Client: The target is a 2'-5' RNA ligase from Bacillota, or possibly one domain of it: MRDKFLCVMAQFDKETEEKLGRIYKQLLEAGFVGNQTPNLPYHITLGTFELEKENELKELLKKVASNTSKIQVTFNHIGLFGMEVLFAAPSVSHELLNIQENFNSSYANDLTWAPHATIIIDKPEVIQKAIPIVAQNFSSFSGYIESISLYEFWPTRFIVEEKLIH

The starting binder is: RYRKFIVYISKDEDGNFKLTFRFWYESDDGNDDYYLDDFVVYFDSDSPFDLVDVIAYFRRELELER

Here is the predicted structure of the unmutated complex.
Amino acid sequence: MRDKFLCVMAQFDKETEEKLGRIYKQLLEAGFVGNQTPNLPYHITLGTFELEKENELKELLKKVASNTSKIQVTFNHIGLFGMEVLFAAPSVSHELLNIQENFNSSYANDLTWAPHATIIIDKPEVIQKAIPIVAQNFSSFSGYIESISLYEFWPTRFIVEEKLIH
Amino acid sequence: RYRKFIVYISKDEDGNFKLTFRFWYESDDGNDDYYLDDFVVYFDSDSPFDLVDVIAYFRRELELER
Repeated sequence: MRDKFLCVMAQFDKETEEKLGRIYKQLLEAGFVGNQTPNLPYHITLGTFELEKENELKELLKKVASNTSKIQVTFNHIGLFGMEVLFAAPSVSHELLNIQENFNSSYANDLTWAPHATIIIDKPEVIQKAIPIVAQNFSSFSGYIESISLYEFWPTRFIVEEKLIH
Repeated sequence: RYRKFIVYISKDEDGNFKLTFRFWYESDDGNDDYYLDDFVVYFDSDSPFDLVDVIAYFRRELELER
């Protein structure tokens, strides 16, 4: 049985979702499907937590969202974790770091936070073939984080979404 | 001892590819010191296929050291 956990996510407005989705669509049209979680919106993970924190996190998301304006993000890199995860990487800004800090207290076992929006997950041999397709068509683009959400894994369960202000 | 790495792919002002490798190492002397190190590979090409051989080389080298 997989260990269950909670995940706090930054989610994007519709236009940003579509831009990220176009990257994946290029891969899909070339025959790359991937093993990423189905039916999950594109997101940047802000933190992961033990299940006991659910009620605490619901209150925290509400508080943070009510005090945080929408955050502009610029995706200017394609990134790879271990040749298994291909992602779009945003420039790190003060606003992005500031919202993540609210969720850092239970996120103690990582030396640095590397913000990323996963596009596709697959075996290294497959990801290696996907790189030229994504890289050839890549150009920098901007978007907005407009909400934060809480999910449980595994299996995936949506818990709450809180809209940022303005 | 052991390494993790991230590869970032971008284009420079002229449209040529740039790879940024970020890795860190665990100390062998029993301390849990982690070092984050970056280095950059510049290409004089906008061909995405030039990237693949370089990235594959670094993946193989890191896996052999694990």

Consultant: Every structure and outcome here is computed, with effects judged by comparing predicted interfaces rather than by measurement.

Client: The binder's Lys11 grazes target residues Ala135, Gln136 and Phe138. True or false: Lys11Asn would cost some binding.

Consultant: True, binding is predicted to drop. The binder can no longer be placed reliably on the target. Lysine's reach or charge may matter more than its light contact suggests.

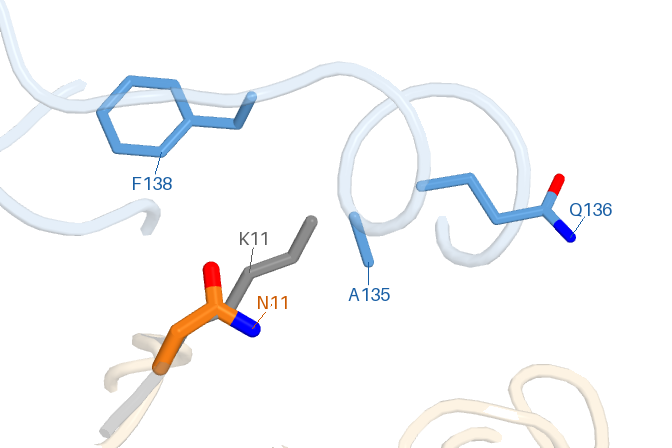
Lys11Asn near Ala135, Gln136 and Phe138, with the old side chain gray, the new one orange and target residues blue. The close-ups each come from a single predicted structure, whose polar contacts are dashed; the text follows the consensus of the predictions, so the two can differ.

Client: The binder's Tyr8 rests on the target's His77, Phe87 and Ala89, Ile9 pairs backbones and packs with target Ile78, and Pro48 meets target Pro132 and Gln136. Predict how Tyr8Lys, Ile9Val and Pro48Leu together affect complex formation.

Consultant: It is predicted to be strongly disfavoured, with no dependable binding arrangement. Trading an aromatic ring for a charge, trimming a strand side chain and loosening a loop could each contribute.

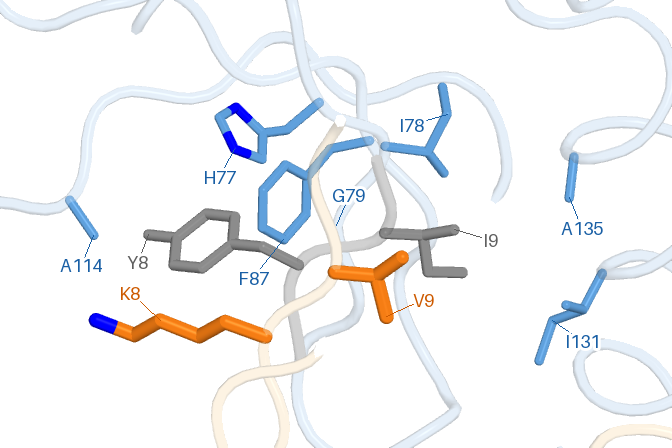
Tyr8Lys and Ile9Val, overlaid on the earlier pose, near target His77, Ile78 and Phe87.

Client: Does Tyr8Gln alone, at that same patch, improve binding, or is it a liability?

Consultant: It's a predicted liability. Glutamine hydrogen-bonds to target His77 but loses Phe87 and Ala89. The binder's Ser10 also leaves His77, though its Ile55 gains target Ile131. A polar bond apparently cannot replace the ring's broad packing.

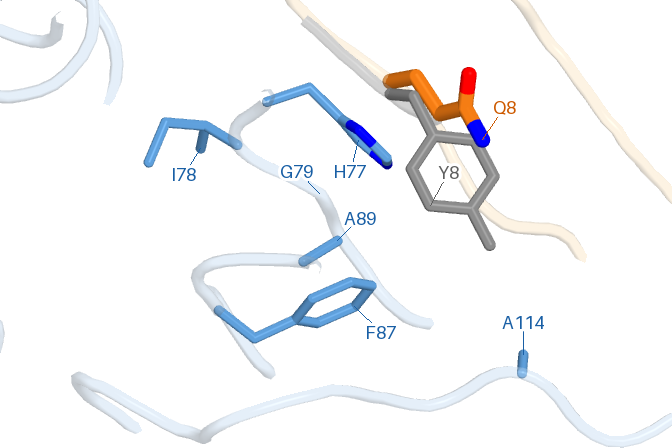
Tyr8Gln beside target His77, Phe87 and Ala89.

Client: Back at the binder's Lys11 and its light contact around target Gln136, is binding better after Lys11Gln, or not?

Consultant: Not better; it's predicted to be worse. Gln11 finds no lasting partner, although binder Ile6 picks up target Phe87. Both amides tried here are shorter than lysine and uncharged, and either difference could be responsible.

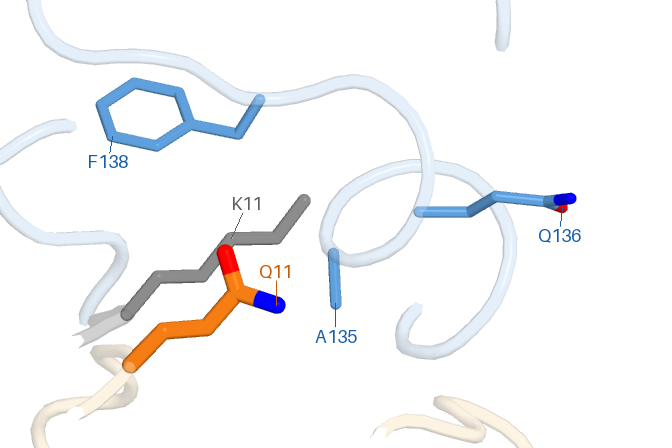
Lys11Gln near target Ala135, Gln136 and Phe138.

Client: Ala56, in the binder's helix, only brushes target Met83 and Gln128. Would Ala56Lys help or hurt the interaction?

Consultant: It is expected to help, and this design becomes the parent sequence. Lys56 lies against Gln128 and hydrogen-bonds to it, probably bridging a gap that alanine leaves open. Binder Trp24 gains target Thr112, while binder Phe49 and Arg59 lose target Pro132 and Pro124, respectively.

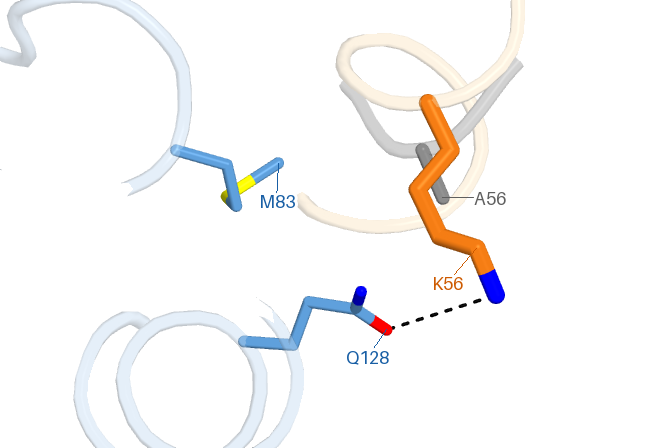
Ala56Lys beside target Met83 and Gln128.

Client: Phe5, on the binder's first strand, skims target Gly82. Is Phe5Ala predicted to strengthen or weaken binding?

Consultant: To strengthen it, so the parent sequence now carries Ala5 with Lys56. Alanine sits lightly by target Leu80, Phe81 and Gly82, and binder Val52 loses target Pro132. Removing bulk may let the strand settle, but the contacts don't clearly explain the gain.

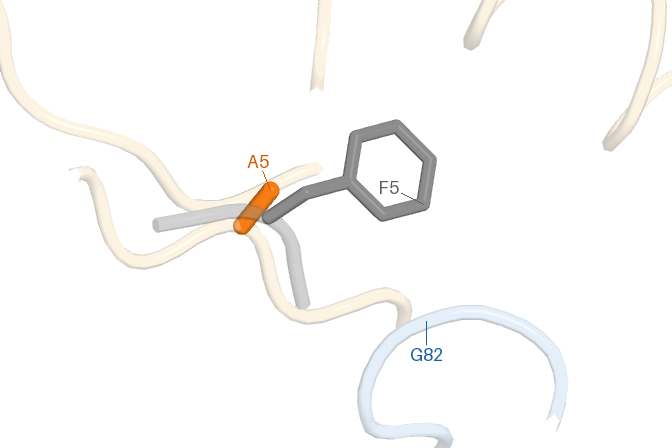
Phe5Ala next to target Gly82.

Client: Binder Leu51 nestles against target Ile131, while binder Arg60 and Leu64 have no regular partners. True or false: combining Leu51Met, Arg60Leu and Leu64Arg would cost binding.

Consultant: True, and the predicted loss is large. Met51 only grazes target Ile131 and Ala135, and the other two stay clear of the target. Nearby helix contacts rearrange, and binder Trp24 loses target Thr112. Looser packing at position 51 is plausible, but no replacement can be singled out.

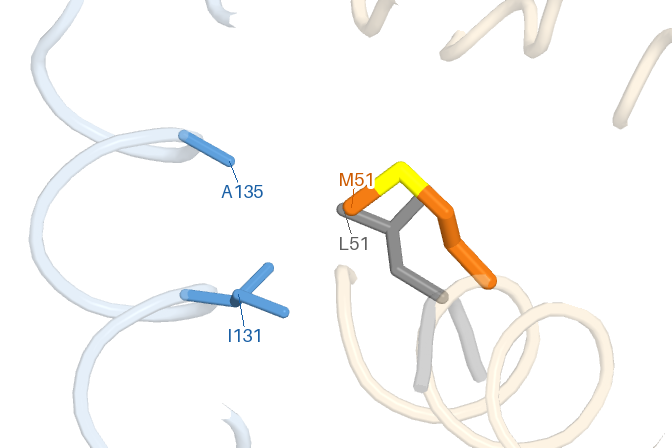
Leu51Met near target Ile131 and Ala135.

Client: The binder's last residue, Arg66, just reaches target Gly82. What do you predict for complex formation with Arg66Asn?

Consultant: It is predicted to be essentially unaffected, and the parent sequence keeps arginine. Asn66 brushes target Gly82 and Met83, so this chain end probably contributes little either way.

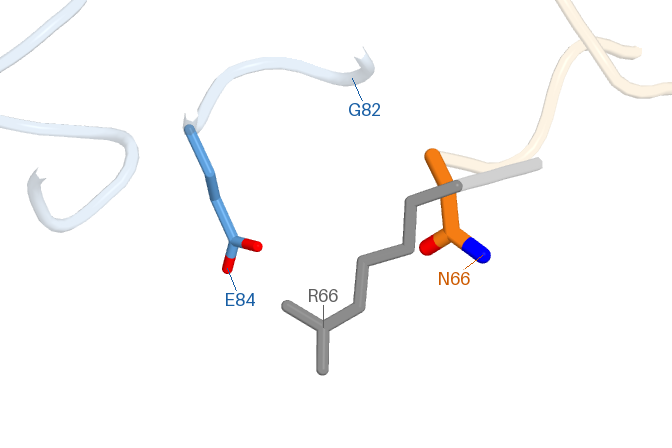
Arg66Asn near target Gly82 and Glu84.

Client: Arg22, on the binder's second strand, has no sustained contact with the target. Is Arg22Gln an improvement or a liability?

Consultant: A liability, by prediction. Gln22 makes no lasting contact either, but binder Trp24 loses target Thr112. Arginine may help position that tryptophan, two residues along on the same face of the strand.

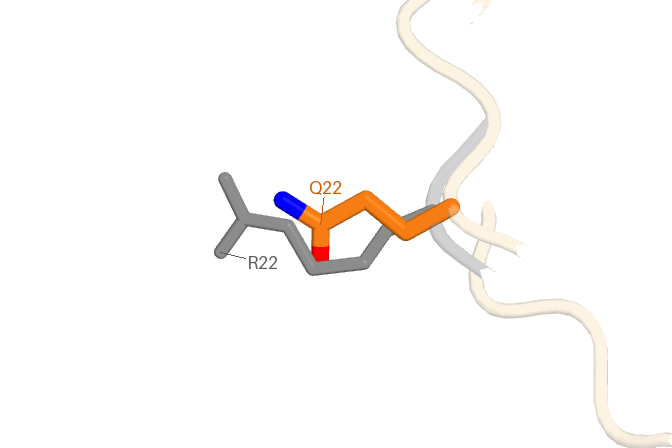
Arg22Gln, with no target residue close enough to draw.

Client: Binder Ile6 leans on target Phe81, Ile9 pairs with target Ile78, and Lys11 skirts target Gln136. Is binding better after Ile6Arg, Ile9Leu and Lys11Leu?

Consultant: No, it's predicted to be far worse, and the binder's placement becomes uncertain. The design puts a charge at a hydrophobic contact and removes two β-branched side chains, which suit strands. That may undermine the pairing, though individual effects are unresolved.

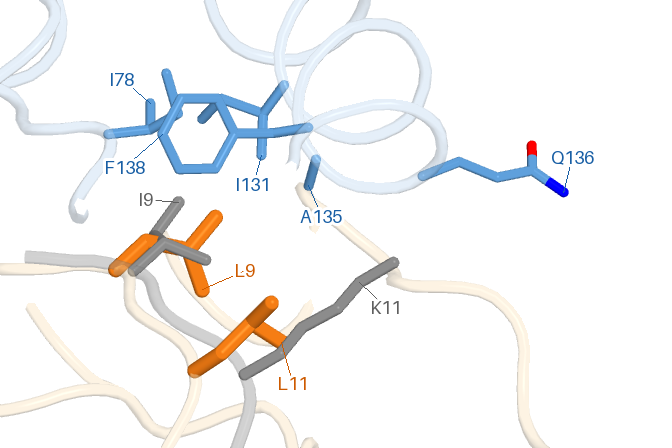
Ile9Leu and Lys11Leu, overlaid on the earlier pose, near target Ile78, Ala135 and Gln136.

Client: Would Leu51Ile alone help or hurt, given that this binder leucine sits against target Ile131?

Consultant: It is expected to hurt. Ile51 only skims target Ile131 and Ala135, although binder Val52 regains target Pro132. Methionine also loosened this contact, which suggests that leucine's shape matters beyond its hydrophobicity.

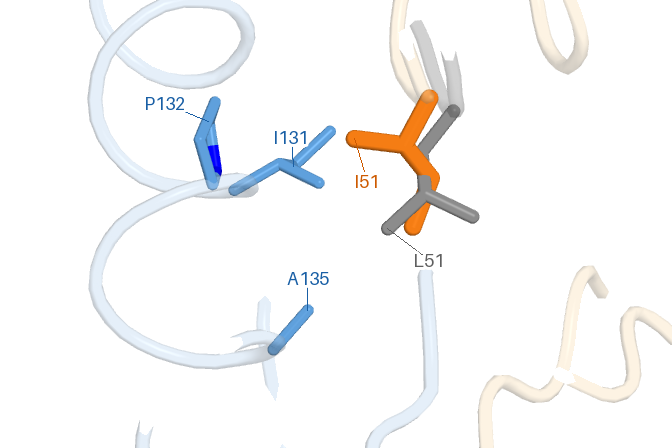
Leu51Ile near target Ile131, Pro132 and Ala135.

Client: The binder's loop residues Glu26 and Ser27 stay off the target, while its Lys56 lies against target Gln128. Are Glu26Arg, Ser27Ala and Lys56Tyr together predicted to strengthen or weaken binding?

Consultant: To strengthen it, and all three join the parent sequence. Tyr56 spans target Met83 and Gln128 and hydrogen-bonds to the latter, while the loop pair still makes no steady contact. A ring with a polar tip should suit this mixed surface, but the loop replacements may share the credit.

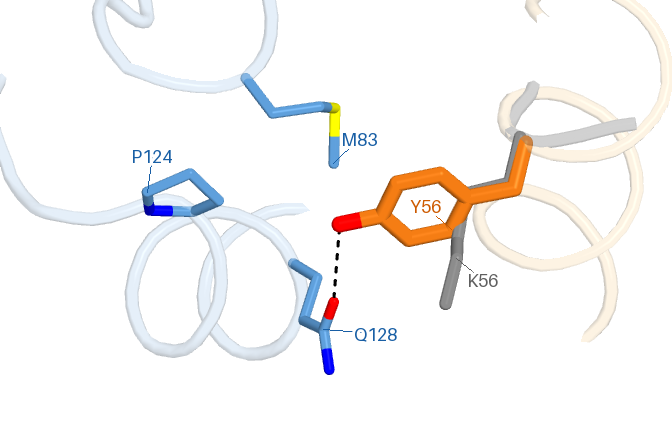
Lys56Tyr beside target Met83, Pro124 and Gln128.

Client: Gly30, in a binder loop, has no regular target partner. True or false: Gly30Ala would cost binding.

Consultant: True, a large loss is predicted. Ala30 stays off the target, but contacts shift elsewhere. Binder Lys4 and Ala5 gain hydrogen bonds to the backbone of target Thr112 and Gly82, respectively. Meanwhile, binder Leu51 loses target Ile131, and Tyr56 loses target Met83 and its bond to Gln128. The loop may need a backbone shape that glycine adopts most easily.

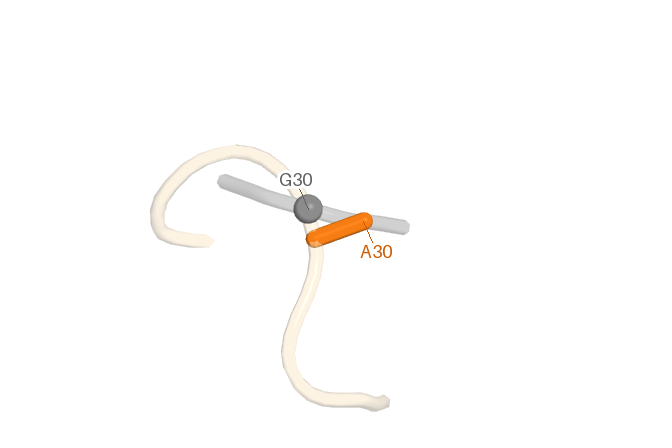
Gly30Ala, with the old binder overlaid on the new pose and no target residue close enough to draw.

Client: Binder Thr20 has no steady partner, Ile55 grazes target Leu80, Met83 and Ile131, and Tyr56 holds target Met83 and Gln128. Predict complex formation with Thr20Ile, Ile55Val and Tyr56Lys.

Consultant: It is predicted to be heavily disfavoured. Ile20 brushes target His77 and Val55 meets target Met83, but Lys56 keeps only its packing with Gln128, and binder Ile9 loses its packing with target Ile78. Losing tyrosine probably contributes, though this design doesn't isolate it.

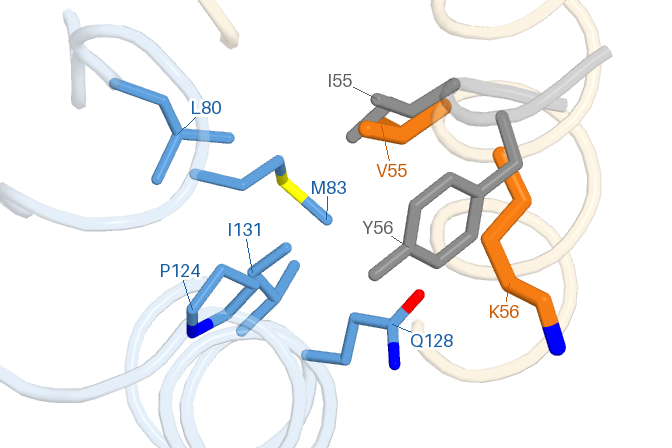
Tyr56Lys and Ile55Val near target Leu80, Met83, Gln128 and Ile131.

Client: Binder Ile9 pairs with target Ile78, Phe17 covers target Ala135, and Val52 meets target Gln128 and Ile131. Do Ile9Tyr, Phe17Val and Val52Glu improve binding, or are they a liability?

Consultant: Together they are a severe predicted liability, leaving no trustworthy bound arrangement. Crowding at position 9, lost coverage at 17 and a charge against hydrophobic surface at 52 are all possible causes.

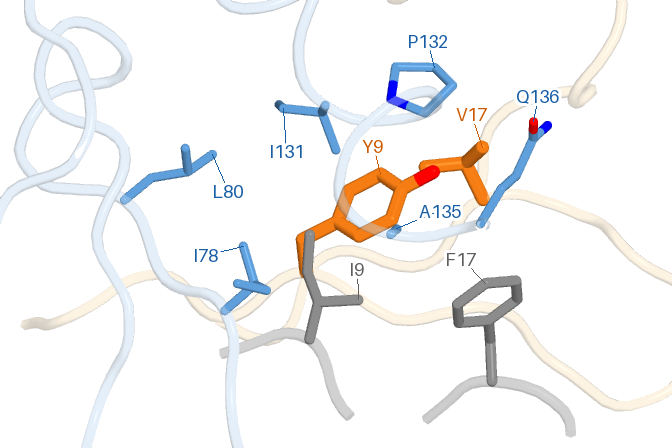
Ile9Tyr and Phe17Val near target Ile78, Ile131 and Ala135.

Client: The binder's loop residue Asn31 makes no lasting target contact. Is binding better after Asn31Thr, or not?

Consultant: It's predicted to be much worse. Thr31 remains off the target, yet much of the Gly30Ala pattern returns: binder Lys4 gains its bond to target Thr112, while Leu51 and Tyr56 lose the same contacts. Asparagine, like glycine, tolerates unusual turn geometry, so an altered loop may shift how the binder sits.

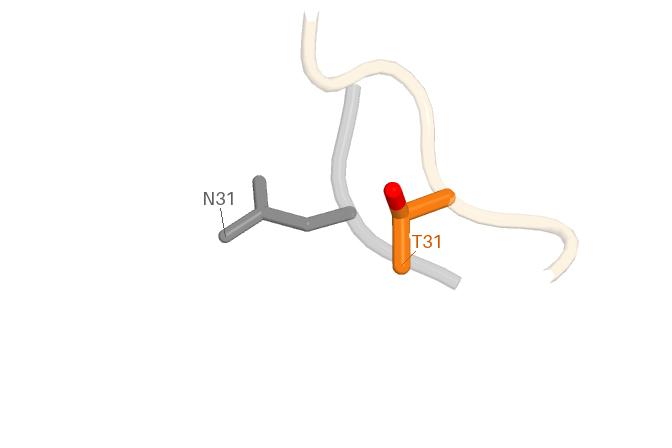
Asn31Thr, with no target residue close enough to draw.

Client: Which design comes out best overall?

Consultant: The one carrying Phe5Ala, Glu26Arg, Ser27Ala and Ala56Tyr relative to the start. Its predicted binding is far better, and its interface is modelled with confidence.

Its sequence is: RYRKAIVYISKDEDGNFKLTFRFWYRADDGNDDYYLDDFVVYFDSDSPFDLVDVIYYFRRELELER

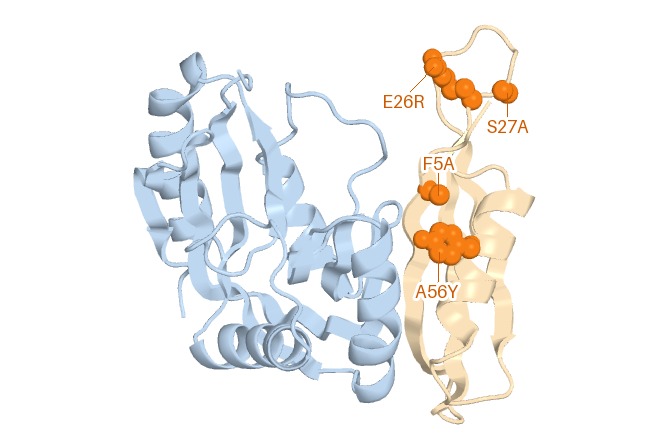
The whole final complex, with the target pale blue, the binder pale orange and side chains that differ from the start as orange spheres.

Client: What does this target want from a binder?

Consultant: The predictions favour a strand paired with the target's sheet, with binder Val7 and Ile9 making backbone hydrogen bonds to target Leu80 and Ile78. Along that strand, they favour an aromatic ring at position 8 over target His77, Phe87 and Ala89, a small residue at 5 and lysine at 11. Binder Ile6 adds hydrophobic contact with target Phe81, Lys4 forms a salt bridge with target Asp110, and Trp24 rests on target Leu111 and Thr112.

The target's helix from Gln128 to Gln136 is met by nonpolar binder side chains at Phe17, Pro48, Phe49, Leu51 and Val52, with leucine preferred at 51. Position 56 favours a long side chain able to hydrogen-bond to target Gln128, and tyrosine also covers target Met83.

The predictions argue against losing the ring at position 8 and, less certainly, against charges at hydrophobic contacts such as 6 and 52. They also favour leaving binder Arg22, Gly30 and Asn31 alone, since even residues away from the target can shape the interface.